Mutational review of a minibinder against a Bacillaceae DUF1934 protein

The target was a DUF1934 domain-containing protein from Bacillaceae, possibly a single domain of it. Its binding site consisted mostly of strands, offering exposed backbone and both hydrophobic and charged side chains.

Target sequence: MELIVFGRYFQKENASYLQYEEVLEEVGAVRTIVKVSEGEMLILRSGAIKMRLPFQLQQKLTGSYEMPFGVFETATLARKMEFVPSQEHGHAVGQIEIVYDFEMQGSHAGTYHLQIHFQPDHM

The starting minibinder, 66 residues long, met this site with two helices, a strand and adjoining loops.

Starting sequence: MELSDEEELEYLKPMVRLEYAGERDLSPEEIERRAEEYFRALRASGGRYALRRRAPPGAPPMARRR

Folding the sequences together gives this model.
């Protein structure tokens, strides 16, 4: 099943950014930024929660997951990272994919799959 | 409902902190400057984007505070 959300795509300082707002089930509204730079990706969320998940291929990196009552240490190990930008009629389009193992306070919490196809809103 | 420029900048400051957490300790001045850069980039971006994403969330579930 696919969800449609709306946001922005832009570049600065040699990195690409995808920003959008979403309502996470049983959590609430957050603003999400996915940052893509050379060999790295970041997922940043702020709003009902705050989280920072860093990604490098086959590297276990430490991040954070902040709730009102505390900050939890996370770890992310990217099994797949793909950023495939292109252009369509002079506009950036493309996809982002991250498959990763996730740890929370040192314990394995699961394997997750982020996949986003982005394009200008239809006219 | 749209946020005022000041409200949007205040919302962007936490994002700047998150972006560089654990890598650099940013001064309040640097955080503000980078939030302004974000704001300008958002205002200059080319229109609204539609994003199709996989239904299972790309973020891990969390224990919810009640």
């Amino acid at each position: 099943m696919e969800l449609i959300v709306f946001g922005r795509y832009f570049q600065k300082e040699n990195a690409s950014y995808l920003q959008y707002e979403e309502v996470l089930e049983e959590v609430g509204a957050v603003r999400t930024i996915v940052k893509v730079s050379e060999g790295e990706m970041l997922i940043l969320r702020s709003g009902a929660i705050k989280m920072r998940l860093p990604f490098q291929l086959q590297q276990k990196l430490t991040g954070s997951y902040e709730m009102p009552f505390g900050v939890f240490e996370t770890a992310t190990l990217a099994r797949k990272m793909e950023f495939v930008p292109s252009q369509e009629h002079g506009h950036a389009v493309g996809q982002i994919e991250i498959v990763y193992d996730f740890e929370m306070q040192g314990s394995h919490a699961g394997t997750y799959h982020l996949q986003i196809h982005f394009q200008p809103d239809h006219m | 409902m749209e946020l005022s420029d000041e409200e949007e900048l205040e919302y962007l400051k936490p994002m700047v902190r998150l972006e560089y957490a654990g890598e650099r300790d940013l001064s309040p001045e640097e955080i503000e400057r980078r939030a302004e850069e974000y704001f300008r980039a958002l205002r200059a971006s080319g229109g609204r984007y539609a994003l199709r994403r996989r239904a299972p969330p790309g973020a891990p579930p969390m224990a919810r505070r009640r």

All structures and outcomes were computed predictions, not measurements. Each variant was built on and compared with the template, the best design up to that point. Mutations always refer to the binder.

1. Introducing p.Arg34Ala into the binder left its predicted affinity about the same. Arg34, in the second helix, had formed a salt bridge with target Glu13, whereas alanine made no steady contact. The bridge appeared dispensable, and the starting design remained the template.

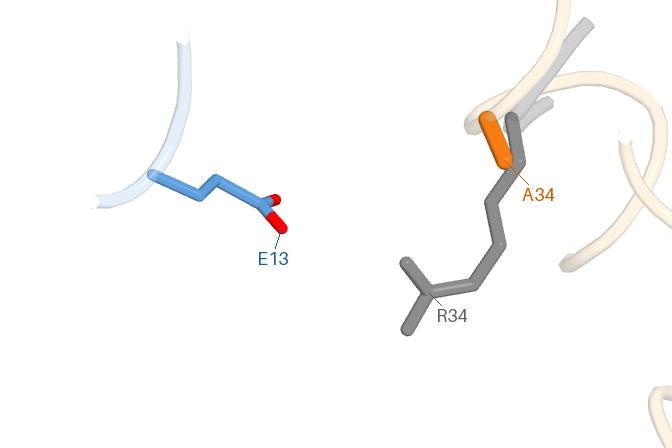
p.Arg34Ala near target Glu13, with the old side chain gray, the new one orange and target residues blue. Dashes in these pictures mark polar contacts in a single prediction; the discussion ignores those that don't recur across predictions.

2. For p.Arg48Lys, the prediction was essentially no change from the template. In the loop before the strand, lysine kept arginine's packing against target Phe6 and its salt bridge and backbone hydrogen bond with target Asp121. Either long, positive side chain seemed to serve, and the template stayed.

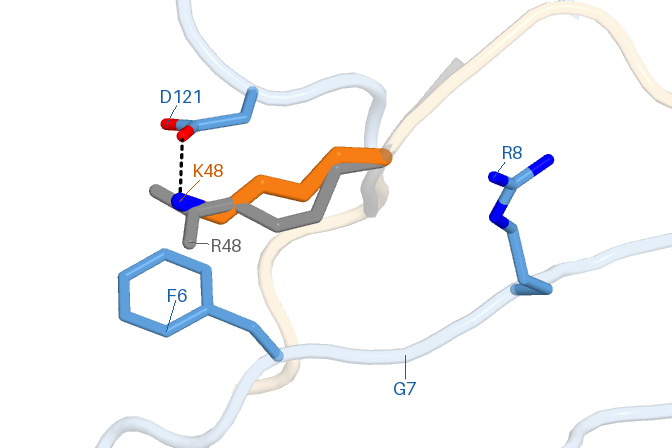
p.Arg48Lys beside target Phe6 and Asp121.

3. I'd call p.Tyr11Arg/p.Leu51Pro/p.Ala63Gly a predicted loser for binding. In the first helix, Arg11 lacked tyrosine's hydrogen bonds to the backbone of target Arg31 and Ser46. In the strand, Pro51 kept a backbone bond to target Val5 but lost target Ile116, while loop position 63 remained peripheral. Proline generally suits strands poorly, though its effect was not isolated.

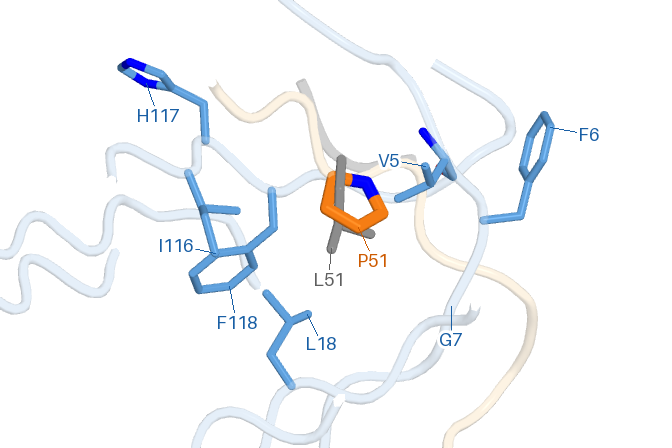
p.Leu51Pro among target Val5, Phe6, Leu18 and Ile116.

4. Introducing p.Glu8Asp/p.Leu18Glu/p.Ala21Trp sharply decreased predicted affinity. In the first helix, the shorter Asp8 lost the salt bridge to target Arg31, and Glu18 gave up leucine's packing against target Lys50. Loop residue Trp21 settled against target Arg52, whose salt bridge with binder Glu23 disappeared. Any of these changes could have contributed.

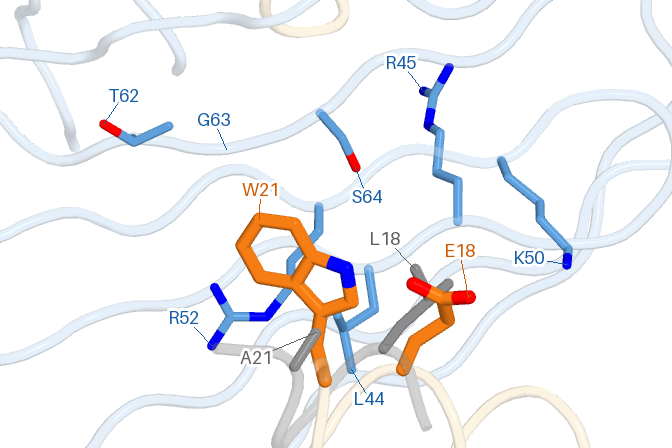
p.Leu18Glu/p.Ala21Trp near target Lys50, Arg52 and Gly63.

5. The single mutation p.Leu51Glu was a predicted regression from the template. Leucine had rested against target Val5, Phe6, Leu18, Tyr20 and Ile116, and glutamate kept only the Tyr20 packing. Since the backbone bond survived, the likely cause was a charge placed in a hydrophobic patch.

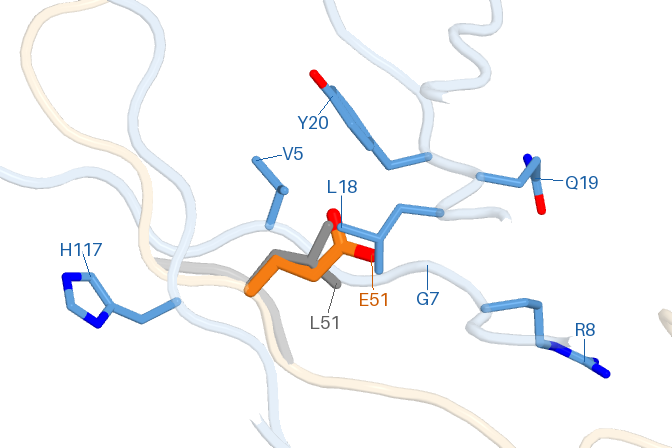
p.Leu51Glu with target Val5, Leu18 and Tyr20.

6. I'd expect p.Leu51Gln/p.Gly58Arg/p.Pro61Gly to be a loser for binding. Gln51 packed against only target Tyr20 and Ile116. In the binder's tail, Arg58 grazed target Glu25, and Gly61 exchanged packing for a backbone hydrogen bond to target Tyr112. Even uncharged polarity may suit position 51 poorly, although the tail mutations clouded that reading.

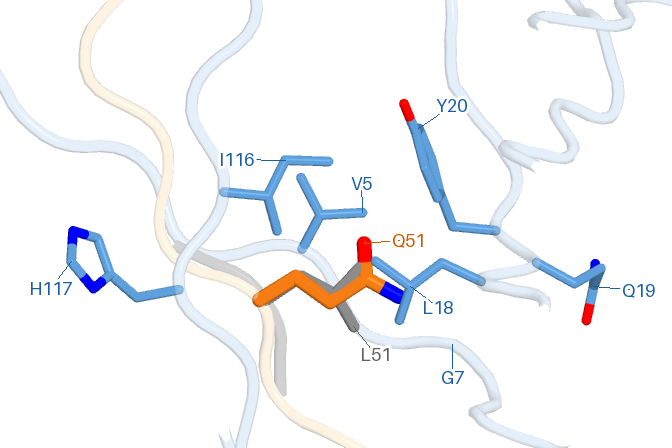
p.Leu51Gln with target Val5, Tyr20 and Ile116.

7. Introducing p.Leu51Arg/p.Arg52Val/p.Ala63Ile decreased modelled affinity. Arg51 moved to target Ile4, while Val52 took over the backbone bond to target Val5 and most of leucine's packing, losing arginine's bonds to target Glu2 and His117. The strand apparently slipped by one residue, keeping the patch covered by a hydrophobic side chain. New packing by Ile63 around target Met67 and Phe69 did not compensate.

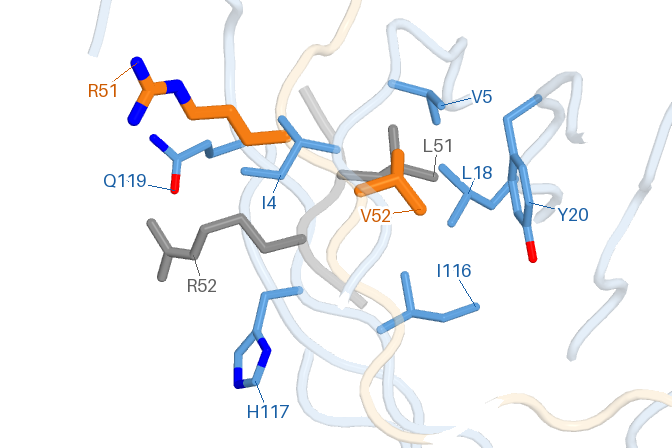
p.Leu51Arg/p.Arg52Val near target Ile4, Val5, Tyr20 and Ile116.

8. For p.Tyr11Thr/p.Leu42Met/p.Arg53Ile, the prediction was an improvement, and this variant became the template. Strand residue Arg53 had formed a salt bridge with target Glu22 but lay near the like-charged target Arg45. Isoleucine kept the backbone pairing and added packing against target Tyr20. Thr11 hydrogen-bonded to target Arg31, and Met42 kept leucine's partners. Extending the hydrophobic face while removing repulsion plausibly helped, but none of these mutations was tested alone.

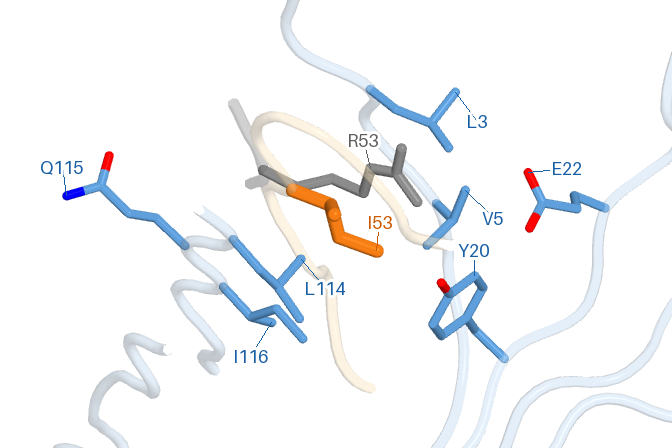
p.Arg53Ile among target Leu3, Tyr20, Glu22 and Ile116.

9. I'd call p.Leu18Tyr/p.Ala21Pro/p.Glu37Tyr a heavy loser for predicted binding. Binder Leu18 had packed against target Leu44, Met51 and Arg52; tyrosine kept only Arg52, and binder Met15 and Glu19 also lost packing. Pro21 remained marginal, and Tyr37 traded a like-charge approach to target Glu13 for contact with target Lys12. The ring at 18 or the proline may have unsettled the first helix.

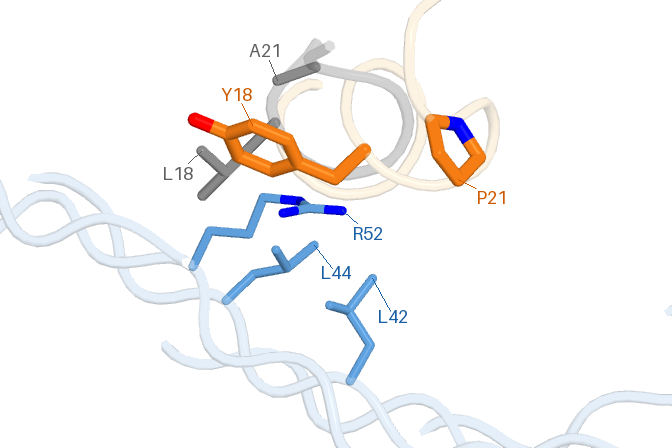
p.Leu18Tyr/p.Ala21Pro near target Leu44 and Arg52, with the old binder laid onto the new pose.

10. Introducing p.Ala21Thr/p.Arg48Lys/p.Gly58Glu greatly decreased predicted affinity. The binder could not be placed reliably, so contacts offered no explanation. Lys48 had been tolerated earlier, which cast suspicion on the other loop positions: Ala21 had grazed target Arg52, and the Gly58 backbone had bonded to target Tyr65.

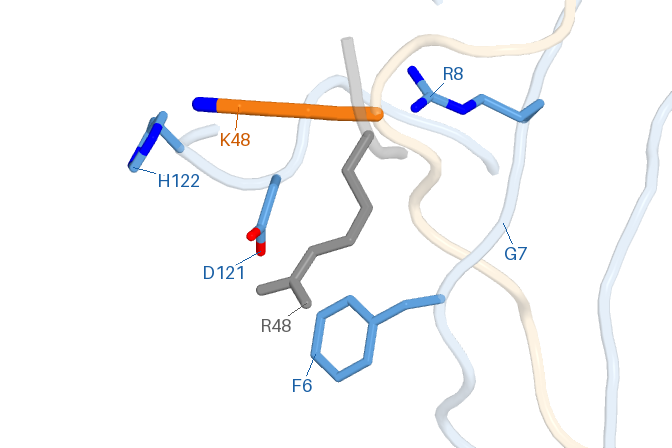
p.Arg48Lys near target Phe6 and Asp121, with the variant laid onto the earlier design's pose.

11. The combination p.Thr11Gln/p.Pro14Ile/p.Ala59Glu was a computed improvement on the template and replaced it. Gln11 packed against target Arg31 where threonine had hydrogen-bonded, and Ile14, like proline, only brushed the target. In the tail, Glu59 gained packing against target Tyr112. That contact, or removing proline from a helix, may have helped.

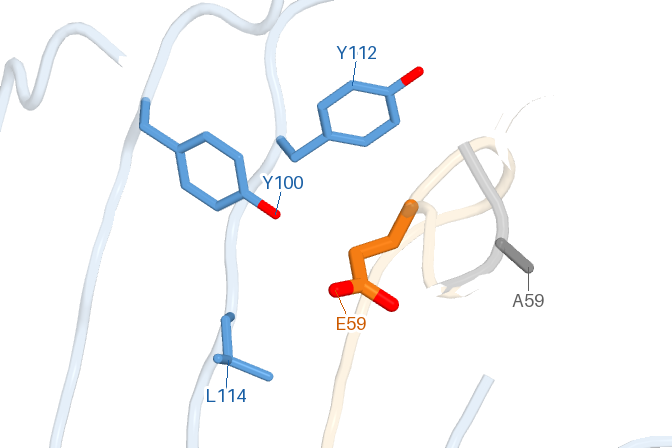
p.Ala59Glu near target Tyr100 and Tyr112, with the old binder laid onto the new pose.

12. I'd call p.Glu8Ser/p.Met42Val/p.Ile53Leu a loser for modelled binding. Val42, in the second helix, lost target Gln19, which now met binder Ser8 and Leu3. Leu53 kept isoleucine's contacts and added packing against target Leu3. Binder Met15 and Leu18 lost some packing, suggesting an unfavorable shift of the first helix.

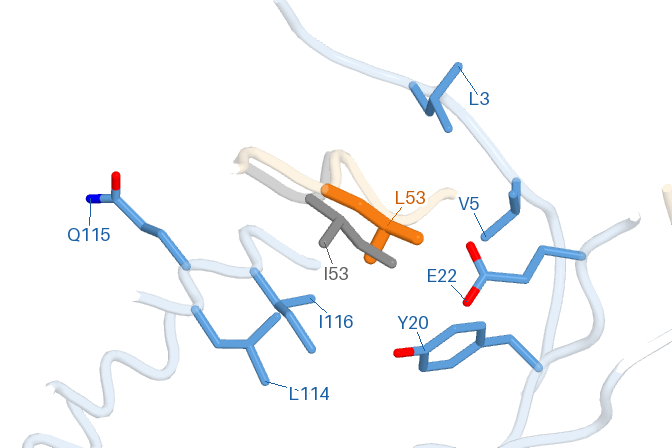
p.Ile53Leu among target Leu3, Val5, Tyr20 and Ile116.

13. Introducing p.Leu18Tyr/p.Tyr49Phe/p.Ile53Ala steeply lowered predicted affinity. Tyr18 retained only target Leu44, and Phe49 kept its packing but lacked the hydroxyl that had bonded to the backbone of target Ala92. Ala53 no longer reached target Val5, Tyr20 or Ile116. With losses in both helix and strand, the cost could not be apportioned.

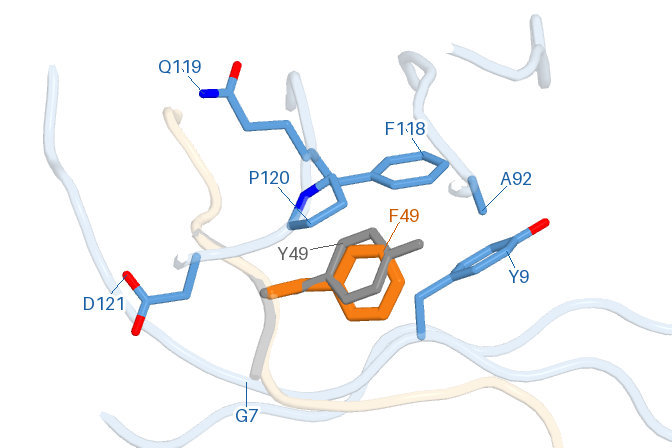
p.Tyr49Phe among target Tyr9, Ala92, Phe118 and Pro120.

14. For p.Leu51Phe, predicted binding showed little change from the template, which was retained. The ring kept leucine's partners and also reached target Phe6, Gly7, Arg8 and Phe118. The patch apparently accepted a larger hydrophobic residue without rewarding it.

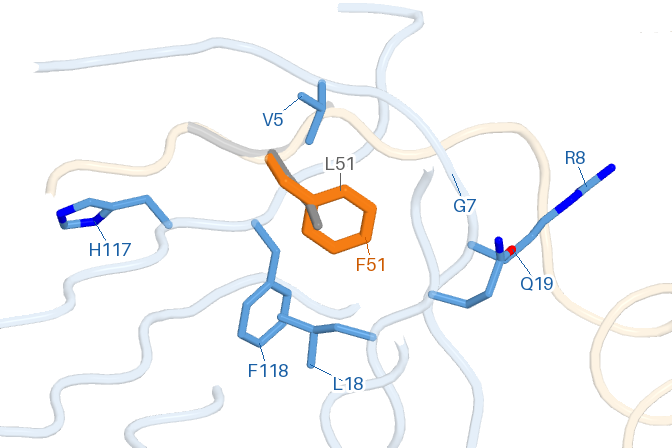
p.Leu51Phe with target Val5, Arg8, Leu18 and Phe118.

15. I'd call p.Arg54His neutral for predicted binding, and it was not carried forward. Histidine kept the strand's backbone bond to target Gln115 and added packing against that residue and target Glu2. The backbone probably mattered more here than the side chain.

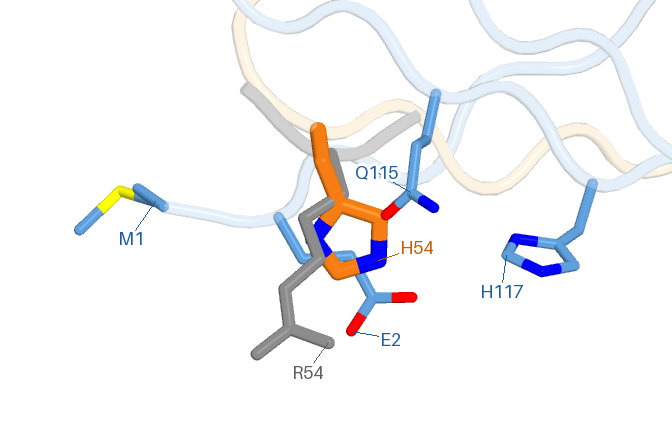
p.Arg54His beside target Glu2 and Gln115.

16. Introducing p.Pro61Ile increased predicted affinity, giving a new template. Pro61 had made no steady contact in the previous template, whereas isoleucine nestled against target Ile43 and Leu114. Binder Ala55 and Pro56 also gained packing, against target Leu114 and Tyr112 respectively. The branched hydrophobic side chain likely anchored the tail.

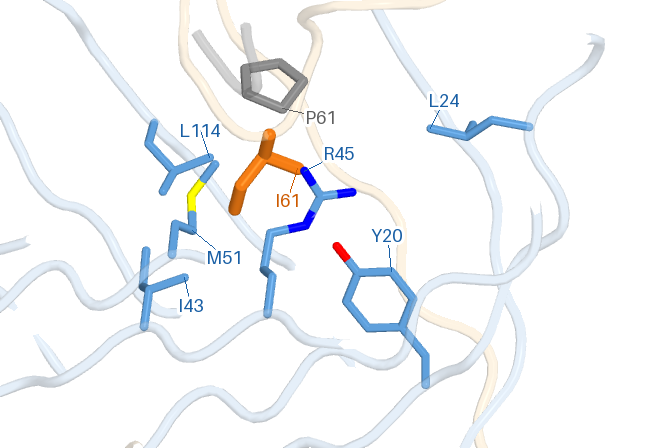
p.Pro61Ile near target Ile43 and Leu114.

Variant 16 was the best design overall, with a confidently modelled interface and far better predicted binding than the start. It carried p.Tyr11Gln/p.Pro14Ile/p.Leu42Met/p.Arg53Ile/p.Ala59Glu/p.Pro61Ile.

Final sequence: MELSDEEELEQLKIMVRLEYAGERDLSPEEIERRAEEYFRAMRASGGRYALRIRAPPGEPIMARRR

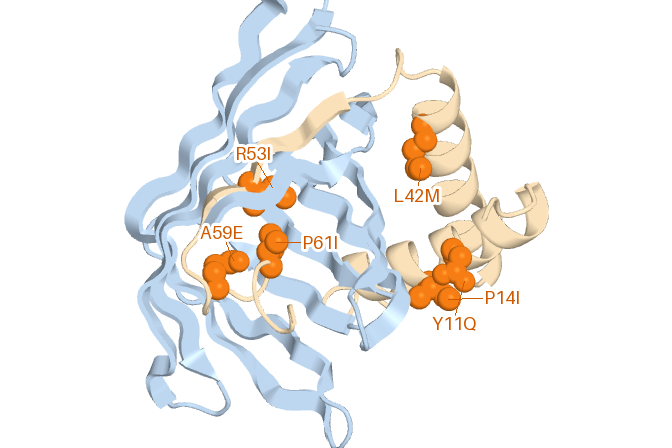
The final complex, with the target pale blue, the binder pale orange and side chains that differ from the start as orange spheres.

The predictions favored a binder strand, positions 49 to 55, pairing with the target's backbone along Met1 to Gly7 on one side and Gln115 to Gln119 on the other. Binder position 51 suited leucine or phenylalanine, and isoleucine at 61 gave the only gain traced to a single mutation. The best design also used Tyr49 for packing and a hydrogen bond, and Ile53 to cover target Tyr20 and Ile116. Its helices contributed hydrophobic packing through Met15, Leu18, Tyr38 and Met42, while positions 34, 48 and 54 tolerated the single mutations tried.

The predictions disfavored glutamate at binder position 51 and, in combination with other mutations, glutamine, arginine or proline there. Replacing binder Leu18 or Ala21, or trimming position 53 to alanine, always accompanied large predicted losses, although none of these was tested alone.